# Nanobody swaps against a MoaD/ThiS family protein

The binder, a nanobody, covers a surface of a MoaD/ThiS family protein from Burkholderiales that comprises a short helix, its flanking loops, neighbouring helical turns and the acidic N-terminal stretch. All structures and binding outcomes here are computed, and none is measured in the laboratory.

Target sequence: MSLPNDPDDAPTSLSFTVTVNAQARTLPAASTLADLMALIGETSTATAPATATAVNGEFVPISRRAARTLREGDQVTCFQLIVGG

Starting binder: QVQLVESGGGLVQAGDSLRLACAASGIIFSYYTMGWFRQAPGKEREYIARISPSGALTYYADSVKGRYTISRDNAKNTAYLQMNSLKPEDTANYYCAAGTGFNLLYRAENYDYWGQGTQVTVSS

The predicted pose of the binder on its target:
């Protein structure tokens, strides 16, 4: 579902592309892993603490996501933590 | 216990500036989008601005664009609203809020946590 526009955001930002589980996604410049998770977190996996993340094969814990700046071509893997019985 | 505590409100004259702060505790602050809303007497709560978890992405309501700046300092678990060129119609109780997600956070019902508010009164 598309959101109402905020026109001042889009025209002034350069963008770059990462993959999230091999799917291309375009992000505004300076976006971090935390920003990416917020942008996609309105889907069915909205409880972000249950989602684990890696960038280019390196695990990034929730507390470090906001500091992890993403770049063109970064490969982000999102996966659910296995909640063991 | 999650708490959001606004500060910095007060009585000012038209044309003045104010800076509001929202101190957060009980959450991993850098995980959340932070938003500001305001409510004047007899009106519904109005979206003002929001800022992404890192601070890199900001959105503003048209009514305040160019006059207000939202920011955050994740090391201090604090969000800010710089309000310039204040007008009497900016008089309201100002609330900060924290939520997961970003794109739907122009709507108040999509936020998880709310502060108690800080009153800003702008006299002519």
């Amino acid at each position: 579902m598309s959101l109402p526009n905020d026109p001042d955001d889009a025209p002034t930002s350069l963008s770059f592309t990462v993959t999230v589980n091999a799917q291309a996604r375009t992000l505004p410049a300076a976006s971090t892993l935390a920003d990416l998770m917020a942008l996609i977190g309105e889907t069915s996996t909205a409880t972000a603490p249950a989602t684990a993340t890696a960038v280019n094969g390196e695990f990034v814990p929730i507390s470090r996501r906001a500091a992890r700046t993403l770049r063109e071509g970064d490969q982000v893997t999102c996966f659910q933590l296995i909640v063991g019985g | 216990q999650v708490q959001l505590v606004e500060s910095g409100g007060g009585l000012v004259q038209a044309g003045d500036s104010l800076r509001l702060a929202c101190a957060a505790s009980g959450i991993i602050f850098s995980y959340y989008t932070m938003g500001w809303f305001r409510q004047a007497p007899g009106k519904e709560r109005e979206y003002i601005a929001r800022i992404s978890p890192s601070g890199a992405l900001t959105y503003y309501a048209d009514s305040v664009k160019g006059r207000y700046t939202i920011s955050r300092d994740n090391a201090k678990n604090t969000a800010y609203l710089q309000m310039n060129s204040l007008k009497p119609e900016d008089t309201a109780n100002y609330y900060c809020a924290a939520g997961t997600g970003f794109n739907l956070l122009y709507r108040a019902e999509n936020y998880d946590y709310w502060g108690q508010g800080t009153q800003v009164t702008v006299s002519s």

Numbering runs sequentially along each chain and follows no antibody scheme. Every swap is on the binder, and each candidate is made from and compared with the baseline, the best design up to that point.

## Tyr59 to Trp

Tyr59, in CDR2, rests against target Asp6. Next to the baseline, the Trp59 variant is predicted to bind far worse, and it is dropped. Trp59 finds no lasting contact, the binder shifts, and its Ala56 leaves target Ala30. The larger indole may fit poorly beside the acidic N-terminal stretch.

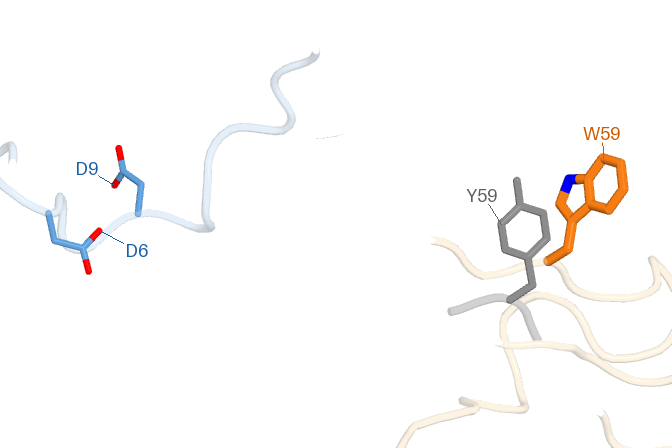
Tyr59 to Trp near target Asp6 and Asp9, with the old side chain gray, the new one orange and target residues blue. Each close-up shows one of several predicted models, with close polar atoms joined by dashes; the text goes by what most predictions agree on, which may be fewer bonds.

## Ala56 to Gly and Leu104 to Thr

Ala56 in CDR2 touches target Ala30, and Leu104 in CDR3 lies against target Glu42. With Gly56 and Thr104, predicted binding falls steeply, so neither is kept. No reliable binding arrangement emerges. Glycine removes a methyl group and frees the backbone, while threonine offers less nonpolar surface than leucine. Either could be responsible.

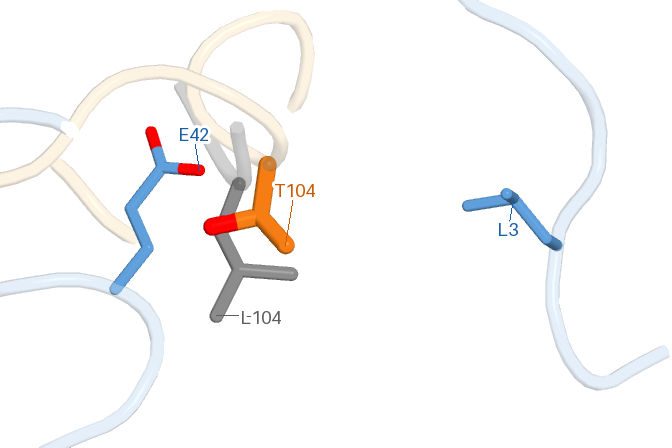
Leu104 to Thr, with target Leu3 and Glu42.

## Leu105 to Met

Leu105, in CDR3, has no consistent contact with the target. With Met105 present, the binder's hold is expected to loosen, and leucine stays. Methionine makes no lasting contact either, so the contacts leave the loss unexplained.

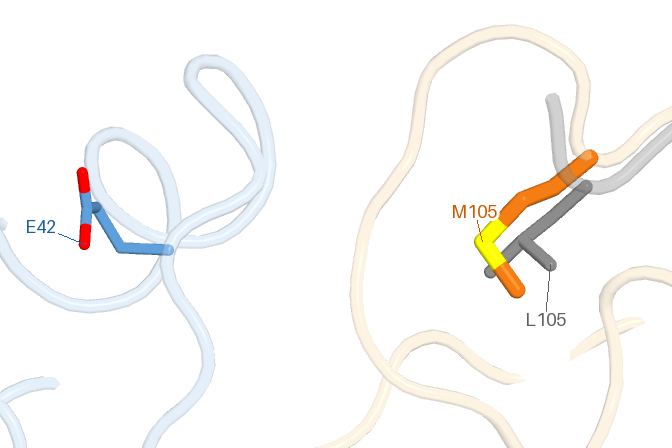
Leu105 to Met, with target Glu42.

## Phe102 to Ile

Phe102, in CDR3, sits on Ala38 and Leu39 of the target helix and forms a backbone-to-backbone hydrogen bond with Ala38. The Ile102 variant is predicted to bind better and becomes the baseline.

Isoleucine covers the same residues, but the Ala38 hydrogen bond gives way to a backbone hydrogen bond to target Glu42. As the binder shifts, its Ser54 gains target Ala66, its Tyr59 gains target Asp8, and its Leu57 leaves target Leu39. A compact, branched side chain probably lets the loop settle more favorably on this nonpolar patch.

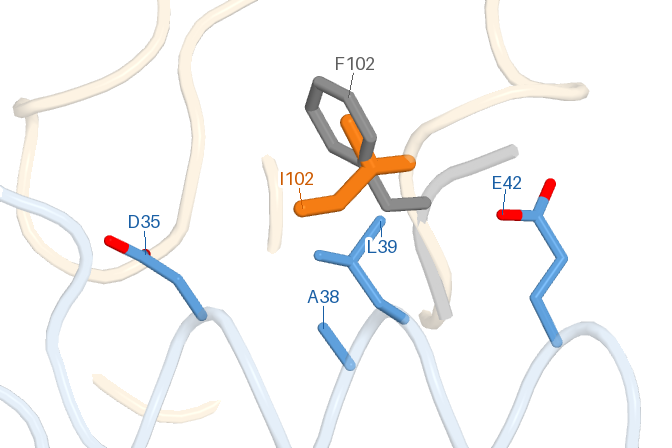
Phe102 to Ile, with target Asp35, Ala38, Leu39 and Glu42.

## Ile102 to Phe and Asn103 to Glu

Ile102 covers target Ala38 and Leu39, and both it and Asn103 make backbone hydrogen bonds to target Glu42. This pair of swaps sends predicted binding sharply down and is discarded.

Phe102 recovers the Ala38 hydrogen bond, while Glu103 only grazes target Met1 and Leu39. Binder positions 102 to 104 all lose their bonds to Glu42. In the shifted complex, binder Tyr31 reaches target Glu42 and Ser44, and binder Leu57 regains Leu39. Repulsion between Glu103 and Glu42 is plausible, though the reversal at 102 may also contribute.

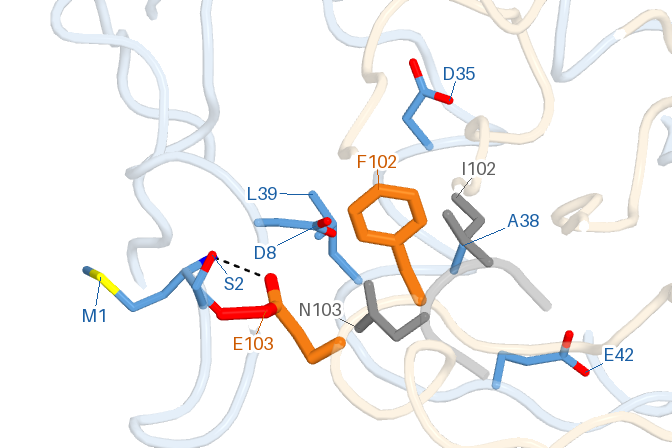
Ile102 to Phe and Asn103 to Glu, with target residues including Met1, Ala38, Leu39 and Glu42.

## Ile102 to Leu and Asn103 to Gln

The same binder residues, which rest on the helix and bond to target Glu42, take conservative replacements. With both present, the modelled hold weakens, and the baseline stands. Leu102 reproduces the isoleucine's contacts, and Gln103 keeps its backbone bond while touching target Leu39 and Glu42. The contacts do not account for the decline, which may reflect altered branching at 102 or extra length at 103.

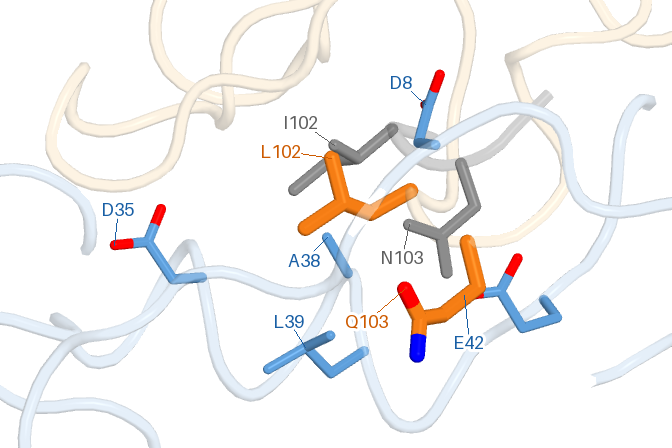
Ile102 to Leu and Asn103 to Gln, with target residues including Ala38, Leu39 and Glu42.

## Arg50 to Ser and Pro53 to Ala

In CDR2, Arg50 just reaches target Asp8, and Pro53 lies on target Ala34, Asp35 and Ala38. The double variant is predicted to bind far worse than the baseline and is set aside. It has no dependable placement on the target. Serine removes a positive charge near an acidic stretch, and alanine removes a ring that stiffens the loop and covers the helix. Their effects cannot be separated here.

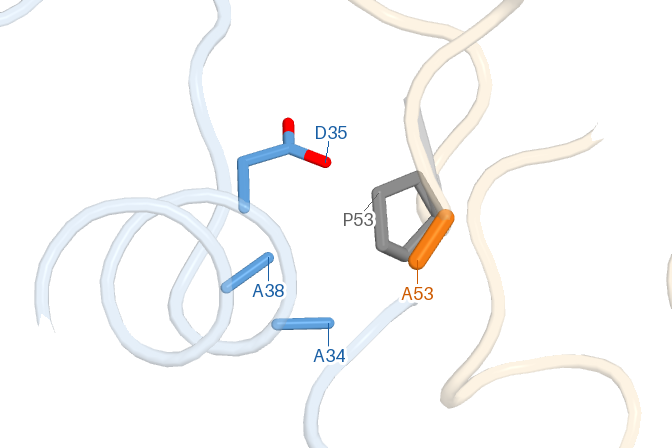
Pro53 to Ala, laid onto the earlier design's pose, with target Ala34, Asp35 and Ala38.

## Gly101 to Tyr

Gly101, in CDR3, makes only slight contact with target Ala38 and Glu42. With tyrosine here, computed binding drops steeply, and glycine is retained. The complex cannot be modelled with confidence. There may be no room for a ring so near the helix, or the loop may need a backbone shape that glycine adopts most easily.

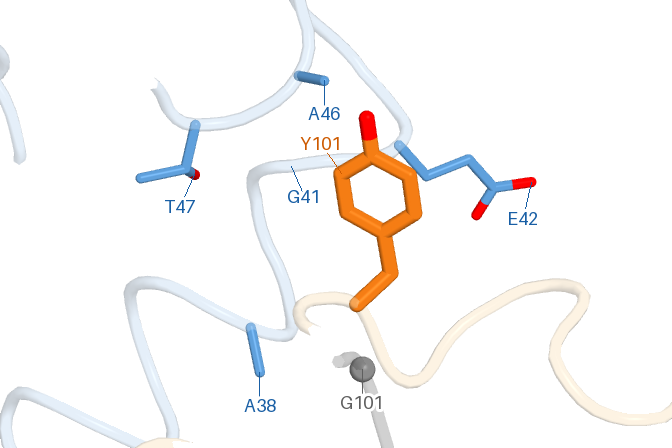
Gly101 to Tyr, with target residues including Ala38, Gly41 and Glu42.

## Ile102 to Val and Leu104 to Gln

Ile102 rests on target Ala38 and Leu39, Leu104 rests on target Glu42, and both make backbone hydrogen bonds to Glu42. Given these two swaps, the binder's hold is expected to loosen greatly, and neither is adopted. No trustworthy arrangement is found. Valine may be too short to cover the patch, or polar glutamine may be a poor substitute for leucine.

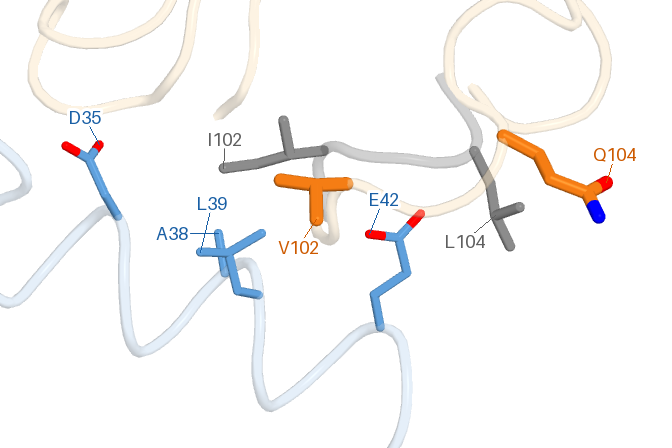
Ile102 to Val and Leu104 to Gln, laid onto the earlier design's pose, with target Asp35, Ala38, Leu39 and Glu42.

## Ile28 to Leu and Leu104 to Val

Ile28, in CDR1, now only brushes target Ile62, while Leu104 lies against target Glu42 and bonds to it through the backbone. This variant is predicted to bind better, and both swaps join Ile102 in the baseline.

Leu28 settles against target Ile62 and Ser63, whereas Val104 keeps only a faint contact with Glu42. The binder shifts, and its Tyr59 leaves target Asp8. Closer nonpolar contact in CDR1 is a possible explanation, but neither swap is tested alone. A close contact between position 104 and Glu42 appears dispensable in this setting.

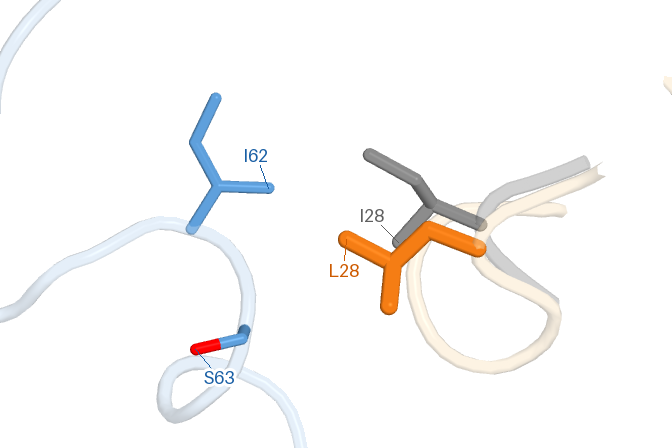
Ile28 to Leu, with target Ile62 and Ser63.

## Tyr31 to Phe

Tyr31, in CDR1, lies against target Pro49 and Ile62. Removing its hydroxyl lowers predicted binding sharply, so tyrosine stays. Phe31 contacts target Glu42 and Ala48 instead, and in the shifted complex binder Leu28 loses target Ser63. The hydroxyl may help position the ring, although no hydrogen bond from it is evident in the baseline.

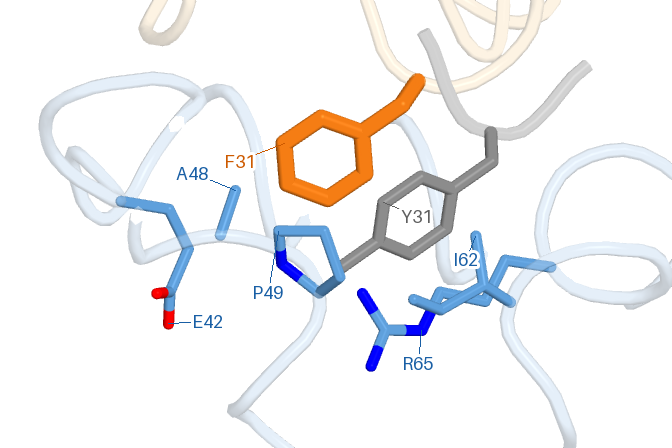
Tyr31 to Phe, with target residues including Glu42, Ala48, Pro49 and Ile62.

## Ile102 to Phe

Ile102 still covers target Ala38 and Leu39 and makes a backbone hydrogen bond to Glu42. With phenylalanine restored as the only swap, the modelled hold loosens, and isoleucine remains.

Phe102 keeps the helix contacts and trades the Glu42 bond for the backbone bond to Ala38. The binder shifts, with both Phe102 and Tyr59 reaching target Leu3, yet these additions do not compensate. The isoleucine arrangement is thus preferred in two backgrounds. The steeper loss when Glu103 accompanies Phe102 suggests a cost from the acid too, although that baseline differs.

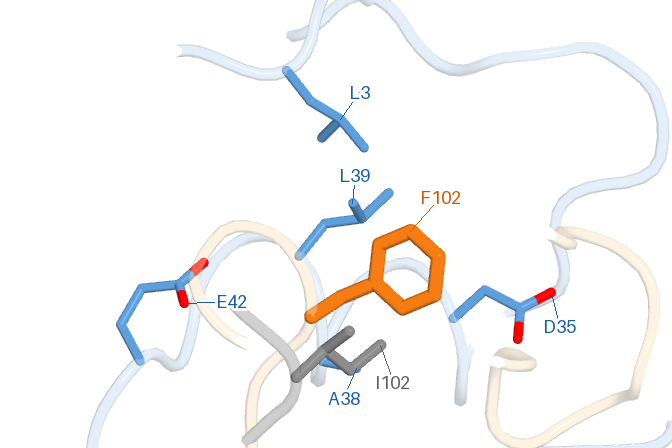
Ile102 to Phe, with target Leu3, Asp35, Ala38, Leu39 and Glu42.

## Ser52 to Gln and Pro53 to Lys

In CDR2, Ser52 hydrogen-bonds to target Asp35, and Pro53 rests on target Ala34 and Ala38. Next to the baseline, this variant is predicted to bind far worse and is not retained. Its position on the target is uncertain. Lysine might in principle pair with Asp35, but both new side chains are long and flexible, and either could crowd a loop lying close to the helix.

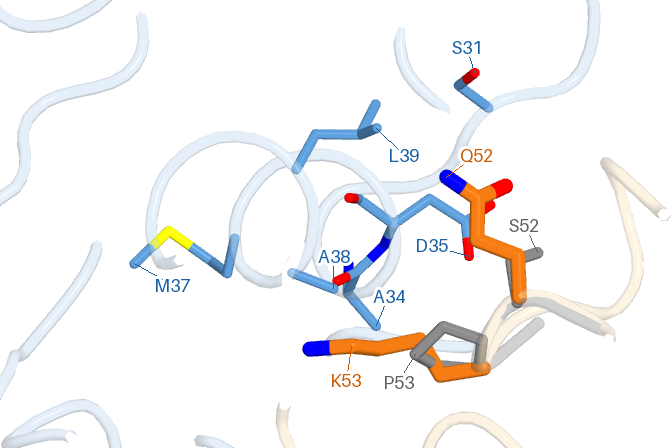
Ser52 to Gln and Pro53 to Lys, laid onto the earlier design's pose, with target residues including Ala34, Asp35 and Ala38.

## Thr100 to Ala

Thr100, in CDR3, touches target Thr43 and hydrogen-bonds to the backbone of Thr43 and Ser44. With alanine, computed binding is about level, and the baseline is unchanged. The binder shifts, and Ala100 only skims those residues. The lost bonds seem to add little net benefit, perhaps because water can satisfy the same loop backbone.

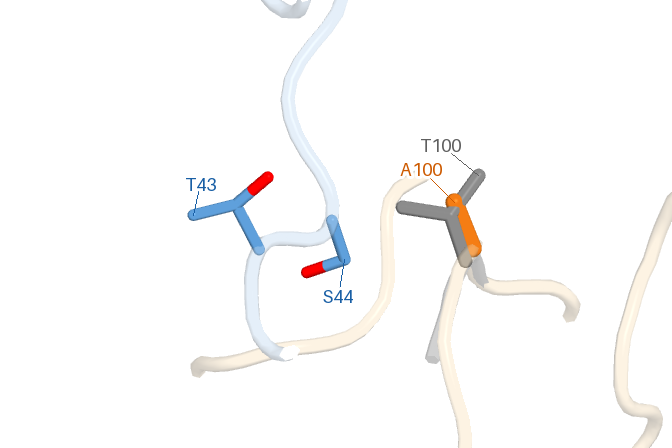
Thr100 to Ala, with the old binder laid onto the new pose, beside target Thr43 and Ser44.

## Thr100 to Ser

Serine keeps the hydroxyl with which Thr100 bonds to the backbone of target Thr43 and Ser44, but lacks the methyl group. The binder's hold is expected to stay about the same, and threonine is kept.

Ser100 bonds to the backbone of target Thr45 instead. In the shifted complex, binder Arg50 forms a salt bridge with target Asp8, and binder Tyr59 touches it too, with no clear net gain. Together with the alanine result, this suggests that the position accepts small residues with or without a hydroxyl.

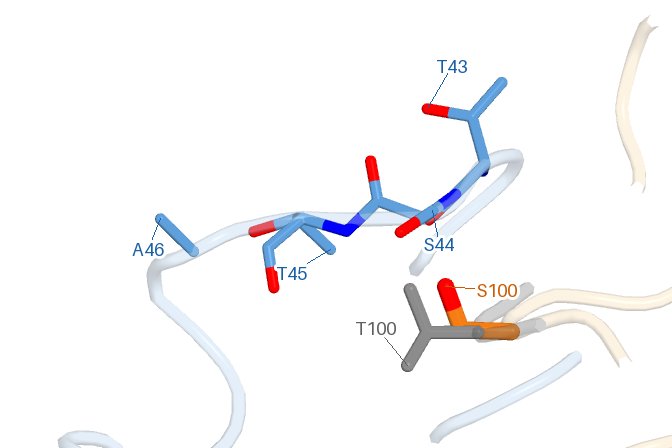
Thr100 to Ser, with target Thr43, Ser44, Thr45 and Ala46.

## Leu57 to His

Leu57, in CDR2, contacts target Pro28 and Leu39. The His57 variant is predicted to bind far worse and is dropped. No credible binding arrangement results. A flat, polar imidazole is probably a poor match for these nonpolar partners.

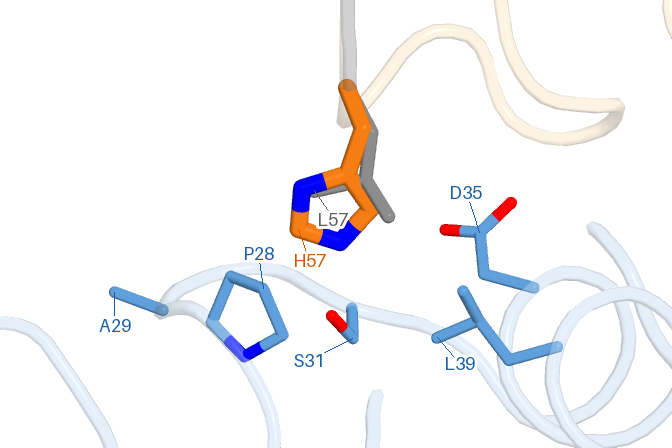
Leu57 to His, laid onto the earlier design's pose, with target residues including Pro28, Asp35 and Leu39.

## Pro53 to Met

Pro53 lies against Ala34 and Ala38 on the target helix. With methionine in its place, predicted binding falls steeply, and proline stays. The binder again has no reliable placement. This single swap shows that a nonpolar side chain is not enough. Proline's compact, rigid ring probably matters, which also fits the losses in the pairs containing Ala53 and Lys53.

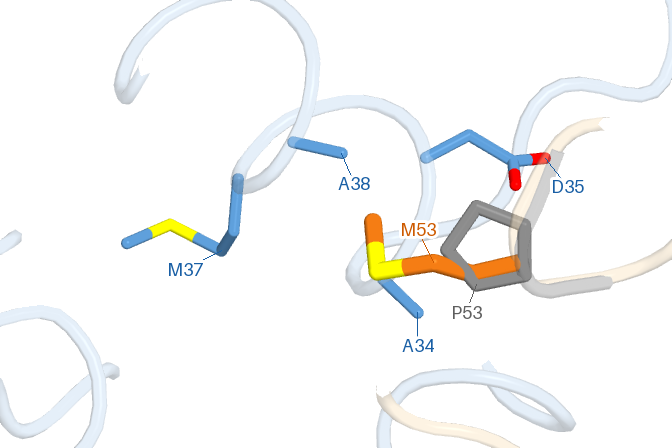
Pro53 to Met, laid onto the earlier design's pose, with target Ala34, Asp35, Met37 and Ala38.

## What this target wants from a binder

The best design carries Ile28 to Leu, Phe102 to Ile and Leu104 to Val. It is predicted to bind better than the starting binder, with a confidently modelled interface.

Final binder: QVQLVESGGGLVQAGDSLRLACAASGILFSYYTMGWFRQAPGKEREYIARISPSGALTYYADSVKGRYTISRDNAKNTAYLQMNSLKPEDTANYYCAAGTGINVLYRAENYDYWGQGTQVTVSS

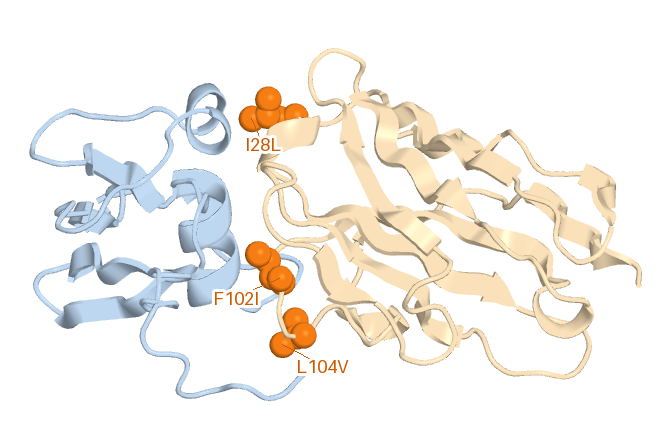
The final complex, with the target pale blue, the binder pale orange and the side chains that differ from the start as orange spheres.

The predictions favor a close fit around the target helix from Ala34 to Leu39. On the binder, this means rigid Pro53 over the helix alanines, aliphatic Leu57 against Pro28 and Leu39, and isoleucine rather than phenylalanine at 102, with glycine at 101. Small hydroxyl side chains at binder positions 52 and 54 bond to target Asp35, and Ile102 and neutral Asn103 bond to target Glu42, although the contributions of Ser52, Ser54 and Asn103 are never isolated.

Around target Pro49, Ile62 and Ser63, the predictions favor binder Tyr31 with its hydroxyl intact, along with Leu28, whose benefit is seen only together with Val104. Binder position 100 accepts threonine, serine or alanine about equally.

The swaps to avoid, by these predictions, are Phe at 31, Met at 53 or 105, His at 57, Trp at 59 and Tyr at 101. An acid at 103 and polar residues at 104 are also suspect, though they appear only in paired swaps. Added contacts alone do not reliably improve predicted binding to this surface.